# Fitting a minibinder to an F5/8 type C domain

How does a small helical protein grip a surface that mixes oily side chains with charged ones? This site on an F5/8 type C domain-containing protein, from a marine sediment metagenome, posed that problem: its strands and loops presented aromatic rings and leucines among polar groups that are costly to take out of water.

The target sequence was: MPFDENLVLHDGTTITADISPTSLTRTNGSAVIDLGKTKVSGLYASLFTGEAMAEADDKMQVTIEESAAVASGWQEIARFPEVSAAQRERSLSFITSQRYIRAKIDITDDDGGGDFSLANVNILLGTSPENDVSQV

The starting binder, 67 residues long, was: GPPPVDEIDADAASPEELVATLEAKLAELIREGKDEDKIAMIAFLLREYRRLHPKVILRLAIKNLRR

Predicted complex (target, then binder):
């Protein structure tokens, strides 16, 4: 199915640094998603964190961003609560006026150790059954 | 029985076969009382597959288990 890959914002690849995708080709587990059209509503993102943070001071912020272009012009449209504990799952509903979306991942290592490592983070894009998005 | 996670061809296998393999792995982990993080991950991805219906979620689960 040609749009199966458009449902994966982050594929579980271990996160060791900030990720801000600027390509439709998956890099470091993340990719820009092409919705194929603008003004898509009823969008839904799921964030799964499968492992605990190695350090109590480690934090991860995941934001959903939109853009008219793949490489630039990214603007936040939604954000998950900051991940700092054994939170398994969160979801967001949002709408976008733009054709492209991504999950921007920002990490904080407050001890300055530089060894942030979080495996098994999965971020998926979905739609409400009530909204007709041509990706199904 | 279904092919084990380490042997199944995630690209060629049917969604039904991938589900069977993942459910067998989930049951195995629960029975062994091990690796709660993997149990939660498989359960999450199977639930998202059942809601969204795309095969890529099942392939993602296989990839994560082989990691």
């Amino acid at each position: 199915m040609p749009f199966d890959e458009n449902l994966v914002l982050h594929d579980g690849t271990t996160i060791t640094a900030d990720i801000s995708p600027t390509s439709l080709t998956r890099t470091n587990g993340s990719a820009v998603i092409d919705l194929g059209k603008t003004k898509v509503s009823g969008l839904y993102a799921s964030l799964f964190t499968g492992e605990a943070m190695a350090e109590a001071d480690d934090k991860m912020q995941v934001t959903i961003e939109e853009s008219a272009a793949v490489a630039s012009g990214w603007q936040e449209i939604a954000r998950f609560p900051e991940v700092s504990a054994a939170q398994r799952e969160r979801s967001l509903s949002f709408i976008t006026s733009q054709r492209y979306i991504r999950a921007k991942i920002d990490i904080t290592d407050d001890d300055g150790g530089g060894d942030f490592s979080l495996a098994n983070v999965n971020i998926l894009l979905g739609t409400s059954p009530e909204n007709d998005v041509s990706q199904v | 029985g279904p092919p084990p996670v380490d042997e199944i061809d995630a690209d060629a296998a049917s969604p039904e076969e991938l589900v069977a393999t993942l459910e067998a792995k989930l049951a195995e982990l629960i029975r062994e009382g091990k690796d709660e993080d993997k149990i939660a991950m498989i359960a999450f991805l199977l639930r998202e597959y059942r809601r969204l219906h795309p095969k890529v979620i099942l392939r993602l689960a296989i990839k994560n288990l082989r990691r």

Structures and outcomes alike were computed rather than measured, with each change judged from a predicted interface. Every trial altered the working design, meaning the best one up to that point.

## Trial 1: D37T+V56Y+I57T

Under D37T+V56Y+I57T, the predicted interface became weaker. Binder D37 had formed a salt bridge with target R88, while V56 had rested against target D4, E5 and V8, and I57 against target L124. The variant could not be placed reliably, so lost charge, added bulk and reduced packing all remained possible causes.

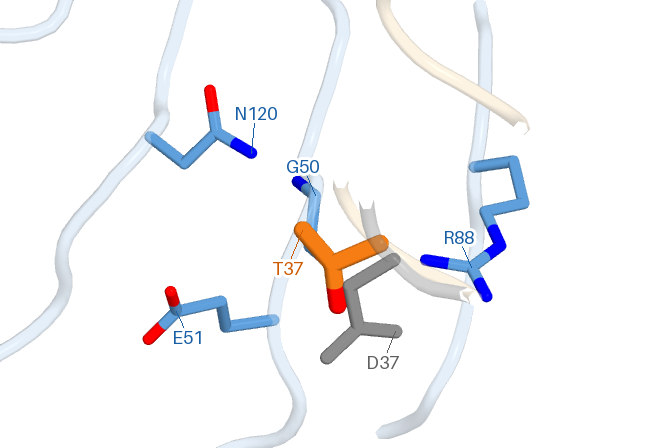
D37T laid onto the earlier pose near target G50, E51 and R88, with the old side chain gray, the new one orange and target residues blue. Each close-up shows one of several predicted models, with close polar atoms joined by dashes; a bond that most other predictions lack is treated as absent in the text.

## Trial 2: E48D

Under E48D, modelled binding was worse. The binder's glutamate had hydrogen-bonded to target S46 and leaned on target L124; with aspartate, no dependable arrangement emerged. Aspartate keeps the charge but is one carbon shorter, which suggested that reach mattered here.

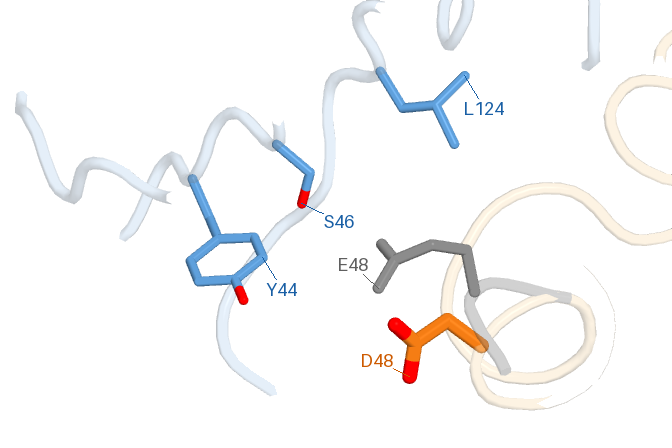
E48D superimposed on the earlier pose, beside target Y44, S46 and L124.

## Trial 3: A20E+L52E

The A20E+L52E variant's predicted affinity increased, and it became the working design. Binder L52 had touched target G126, whereas E52 hydrogen-bonded to target Y44. Position 20, in the binder's first helix, had no lasting contact in either form. The new bond was therefore the likelier explanation, although neither replacement was tried alone.

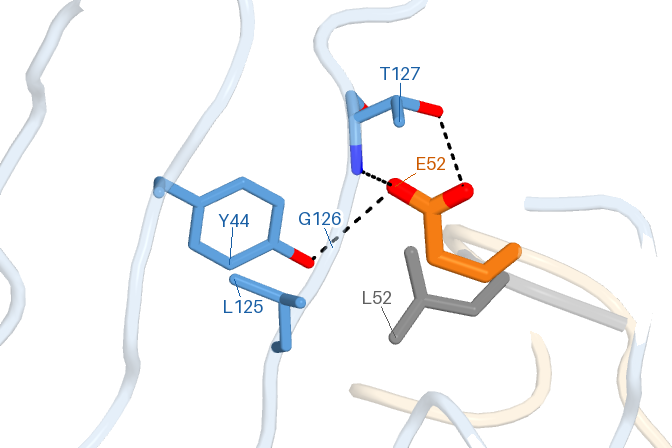
L52E with target Y44, G126 and T127.

## Trial 4: P54S

Under P54S, the computed interface became much stronger, and the serine was kept. Proline in this binder loop had packed against target L7, which serine only grazed. Elsewhere, binder E52 gained contact with target G126 and binder L60 with target V8, while binder V56 left V8 and binder R59 lost its salt bridge to target E5. Perhaps a more flexible loop let the neighboring helices settle better.

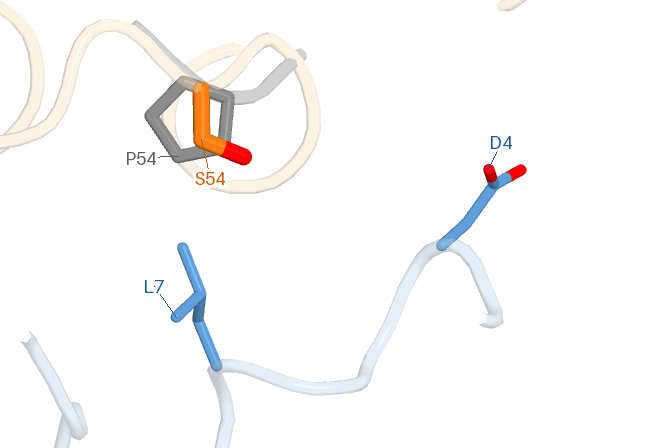
P54S next to target D4 and L7.

## Trial 5: A12G+A40E

Under A12G+A40E, predicted binding was worse. Binder A40 had fitted against target F48 and R88, and glutamate kept only the F48 contact, forming no salt bridge with the arginine. A large, charged group may have suited that spot poorly, though an effect of glycine at binder position 12, which made no stable contact, could not be excluded.

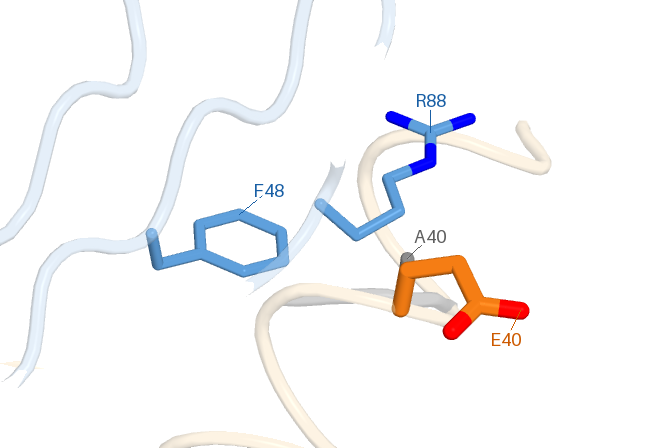
A40E beside target F48 and R88.

## Trial 6: V56I

The V56I variant's computed affinity was roughly maintained, and the working design kept valine. Isoleucine added target D4 to the existing contact with target E5, and binder I57 reached target L7. The extra contacts brought no clear benefit.

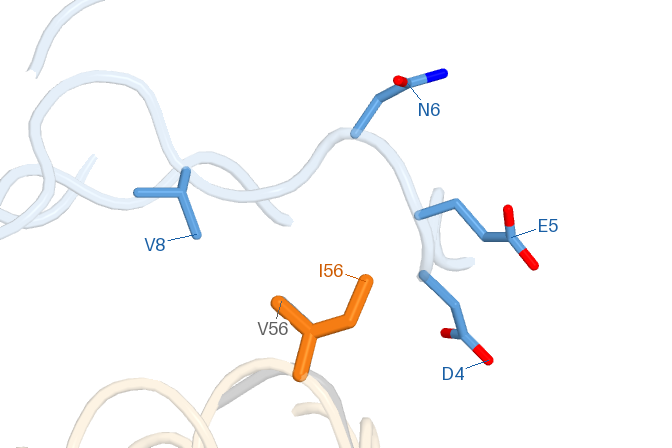
V56I among target D4, E5 and V8.

## Trial 7: R47N+R51M

Under R47N+R51M, the modelled interface weakened. Asparagine lost the salt bridge from binder R47 to target E89. Methionine still lay against target Y44, but without the hydrogen bond that binder R51 had made. These polar losses probably outweighed a new contact between binder I57 and target L7.

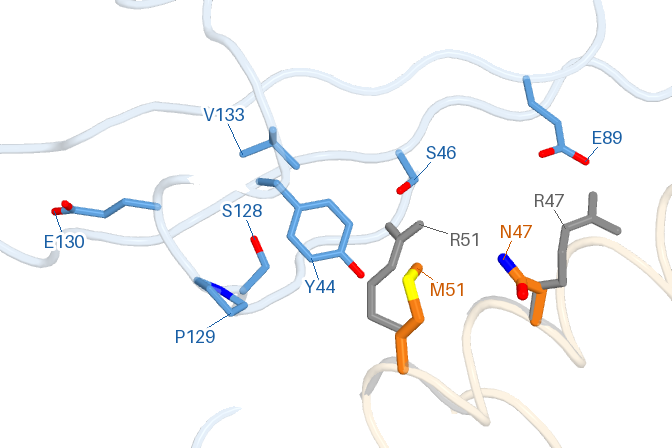
R47N+R51M with target Y44, S46 and E89.

## Trial 8: E36K

Under E36K, binding was predicted to be worse. Both side chains merely brushed target R88, so the contacts did not explain the result. Repulsion between the lysine and that arginine was one possibility.

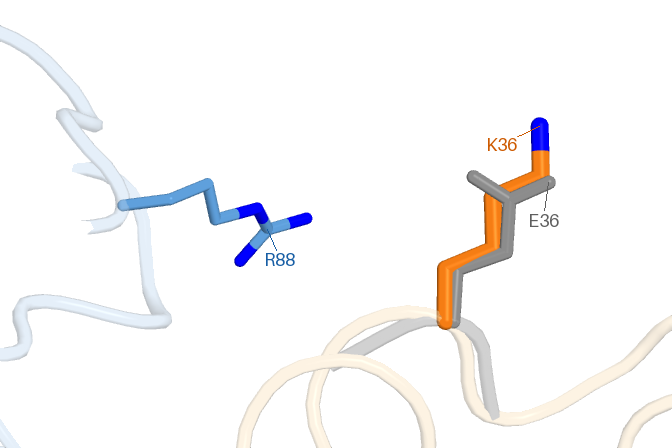
E36K near target R88.

## Trial 9: D37M+R51Y+N64L

The D37M+R51Y+N64L variant's predicted affinity decreased sharply. The binder lost D37's salt bridge to target R88, R51's hydrogen bond to target Y44 and N64's to target N122. It also shifted, putting M37 against target F48, G50 and N120, and Y51 along target T127 to P129, while binder E48 left target S46 and L124. The new packing apparently could not replace polar bonds that had helped align the helices.

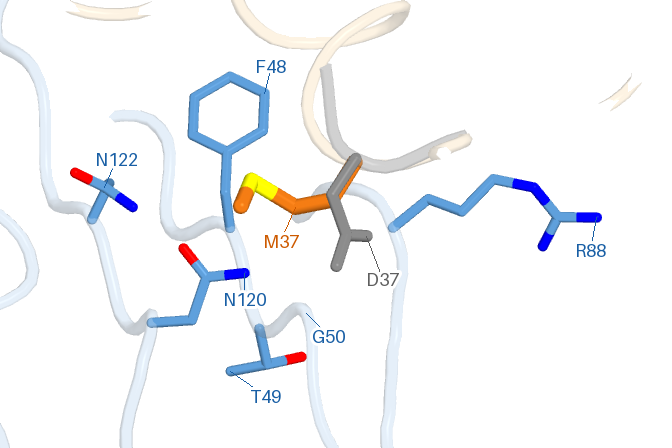
D37M near target F48, G50, R88 and N120, with the old binder laid onto the new pose.

## Trial 10: F44N+R47Q+R67F

Under F44N+R47Q+R67F, the computed interface became far weaker, with no trustworthy placement of the binder. Its F44 had covered target S46, F48, E89 and L124, and its R47 had paired with target E89. Its R67 had engaged the target loop from D11 to T13. A broad hydrophobic surface and two positive charges were removed together, so no single loss could be blamed.

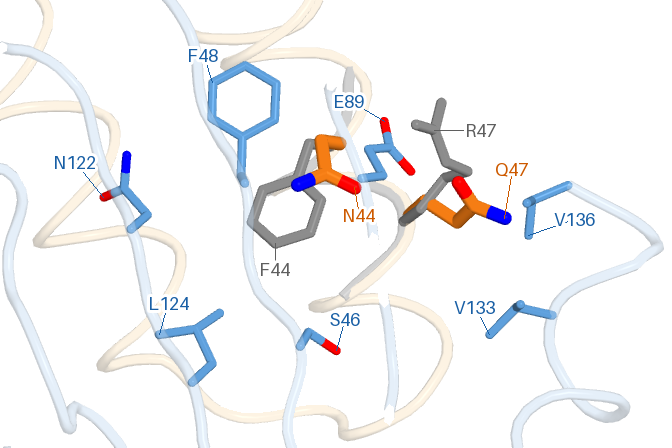
F44N+R47Q overlaid on the earlier pose, with target S46, F48, E89 and L124.

## Trial 11: L45K+V56L+R59L

Under L45K+V56L+R59L, modelled binding was much worse, and the pose became uncertain. Binder L45 had skimmed target L124, binder V56 had touched target E5, and binder R59 had lacked a regular partner. Such modest contacts explained little; a lysine near the target's leucine, or a disturbed binder fold, might have been responsible.

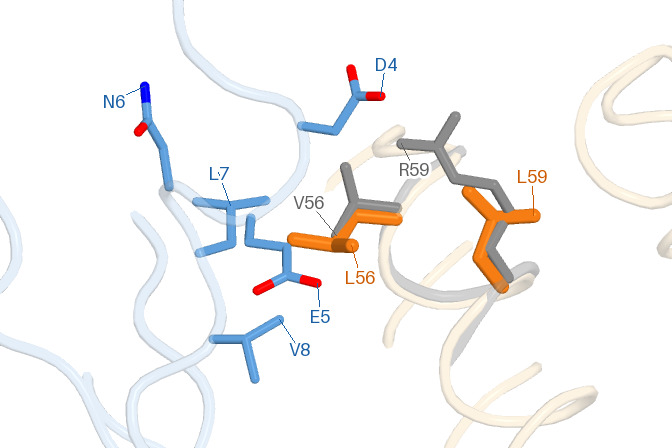
V56L+R59L laid onto the earlier pose, alongside target D4 through V8.

## Trial 12: M41L+F44L+S54N

The M41L+F44L+S54N variant's expected affinity fell steeply. Binder L41 lost methionine's contact with target F48, and binder L44 touched target R88 but missed S46 and L124, which the ring had reached. Binder N54 made only glancing contacts, and binder E48 moved from target S46 and L124 to F48. Leucine is hydrophobic too, so the result hinted that shape mattered as well as oiliness.

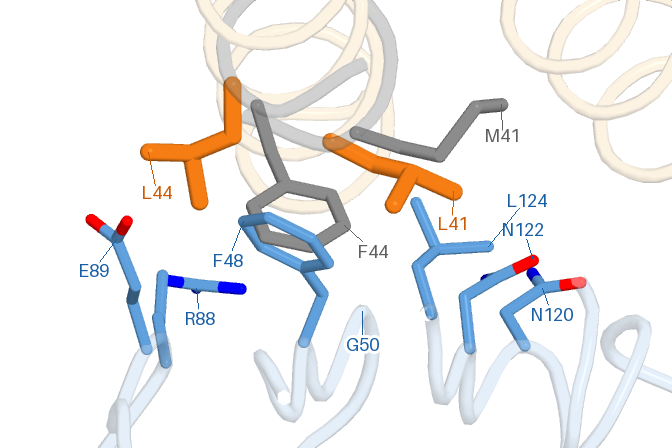
M41L+F44L around target F48, G50, E89 and L124.

## Trial 13: L60Y

Under L60Y, the predicted interface became much weaker. The binder's leucine had nestled against target V8 and D11, and the variant found no convincing position. Tyrosine's larger, hydroxyl-bearing ring plausibly did not fit that space.

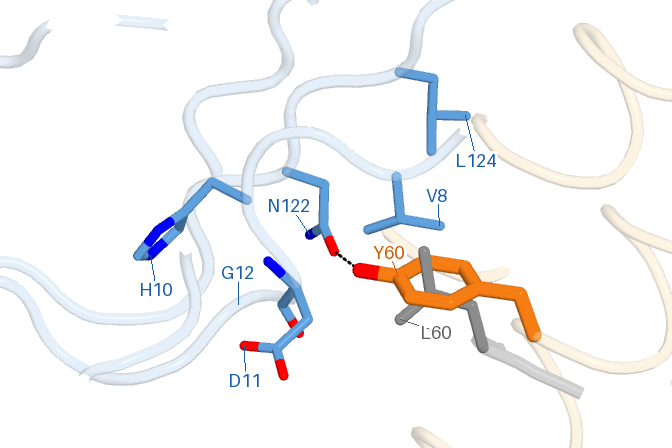
L60Y with target V8, D11 and L124.

## Trial 14: E48K

Under E48K, computed binding was essentially unaffected, and the replacement was not kept. Lysine preserved the hydrogen bond to target S46 and the packing against target L124, although binder R51 stopped packing against target Y44 and binder I57 left L124. Recall that shortening this side chain had hurt. Reversing its charge did not, which pointed to length as the requirement.

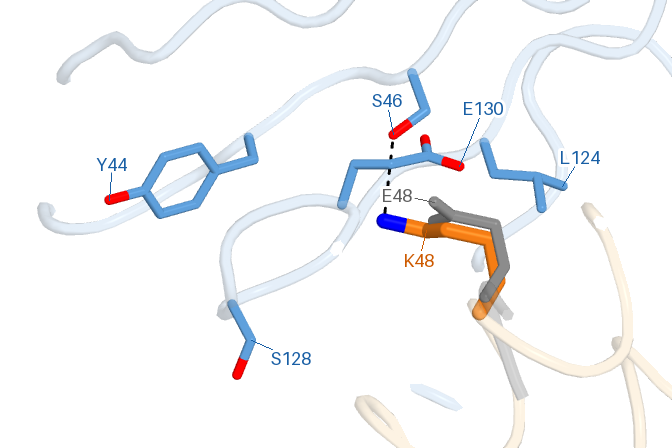
E48K beside target Y44, S46 and L124.

## Trial 15: L60K

The L60K variant's modelled affinity decreased greatly, again without a reliable pose. Lysine introduced a positive charge where leucine had met target V8 and D11, yet the nearby aspartate offered no rescue. Together with the tyrosine result, this suggested a need for a compact, nonpolar side chain.

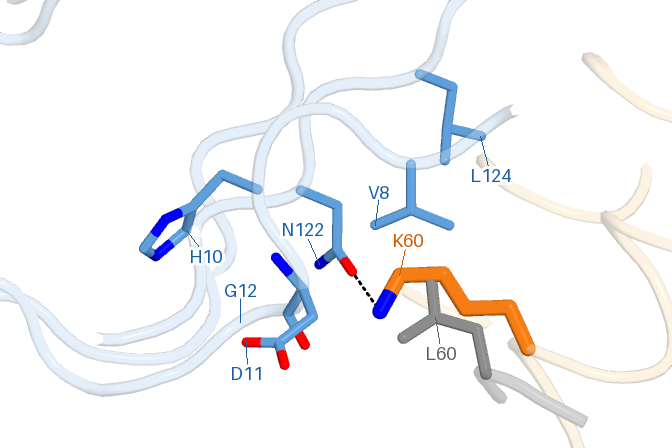
L60K with target V8, D11 and N122.

## Trial 16: V56H+K63N+N64K

Under V56H+K63N+N64K, the interface was predicted to be far weaker. Binder V56 had contacted target E5, K63 had formed a salt bridge with target D11, and N64 had hydrogen-bonded to target N122. The variant's own contacts could not be established, but losing the third helix's polar anchors was a reasonable explanation.

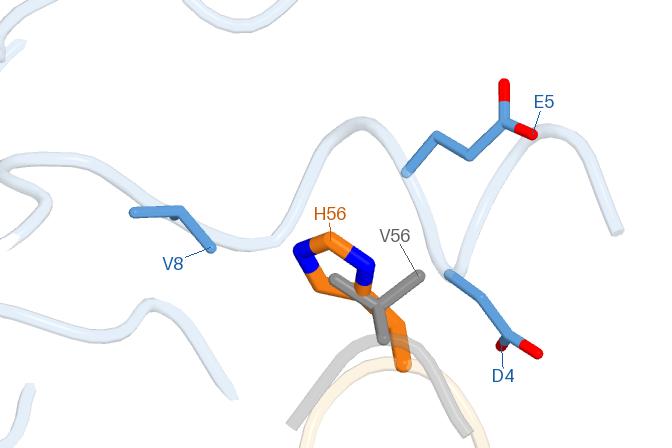
V56H superimposed on the earlier pose, near target D4, E5 and V8.

## Trial 17: L45F+E48M+V56I

Under L45F+E48M+V56I, predicted binding was better, and all three were carried forward. Binder F45 packed against target N122, whereas leucine had only grazed target L124. Binder M48 gave up a hydrogen bond but lay across target Y44, S46 and L124, and binder I56 met target D4 instead of E5. Binder I57 moved from target L124 to L7, and binder N64 bonded to the backbone of target D11 as binder R67 let go of that residue. Since V56I alone had changed little, the gain probably involved position 45, position 48 or both.

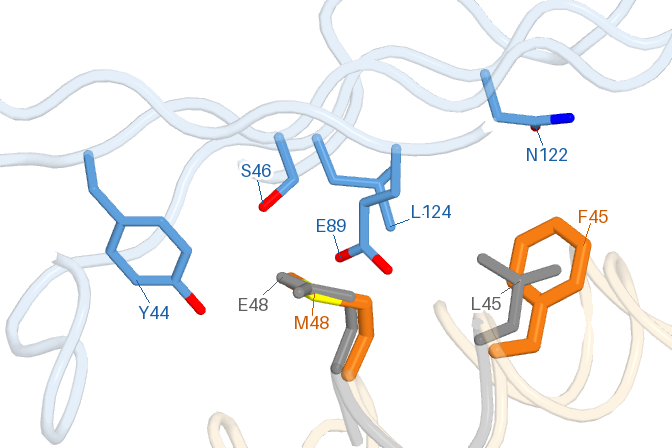
L45F+E48M against target Y44, S46, N122 and L124.

## What the predictions favored

The best design overall carried A20E+L45F+E48M+L52E+P54S+V56I and was predicted to bind far better than the start, with a confidently modelled interface.

Its sequence was: GPPPVDEIDADAASPEELVETLEAKLAELIREGKDEDKIAMIAFFLRMYRREHSKIILRLAIKNLRR

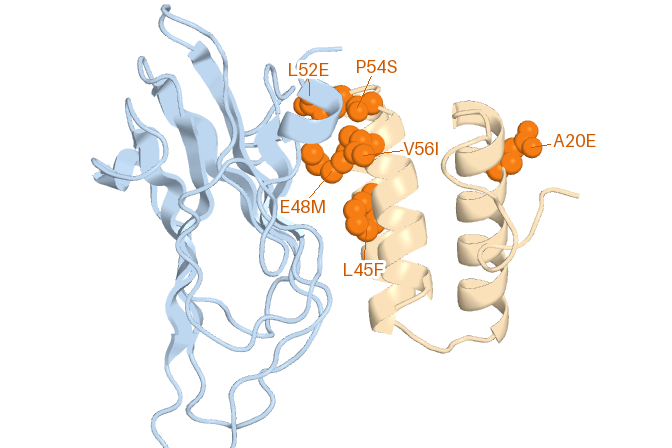
The whole final complex, with the target pale blue, the binder pale orange and side chains that differ from the start as orange spheres.

So what did this target want? The predictions favored a hydrophobic center on the binder's second helix: small A40, flexible M41 and aromatic F44 around target F48, with that binder ring also reaching target L124. Binder position 48 appeared to need length more than a particular charge, and methionine there did well alongside F45. On the third helix, L60 was preferred against target V8, and in the connecting loop, serine at 54 gave the clearest gain from a single replacement.

Around that center, the favored design kept polar partners: binder D37, R47 and K63 formed salt bridges with target R88, E89 and D11, while binder E52 and N64 hydrogen-bonded to target Y44 and N122. These positions changed only in combinations, so their individual worth remained uncertain. The predictions argued against shortening binder residue 48, placing lysine at 36, or putting tyrosine or lysine at 60, and, more tentatively, against giving up the ring at 44, adding charge at 40 or 45, or trading several polar partners for oily ones at once.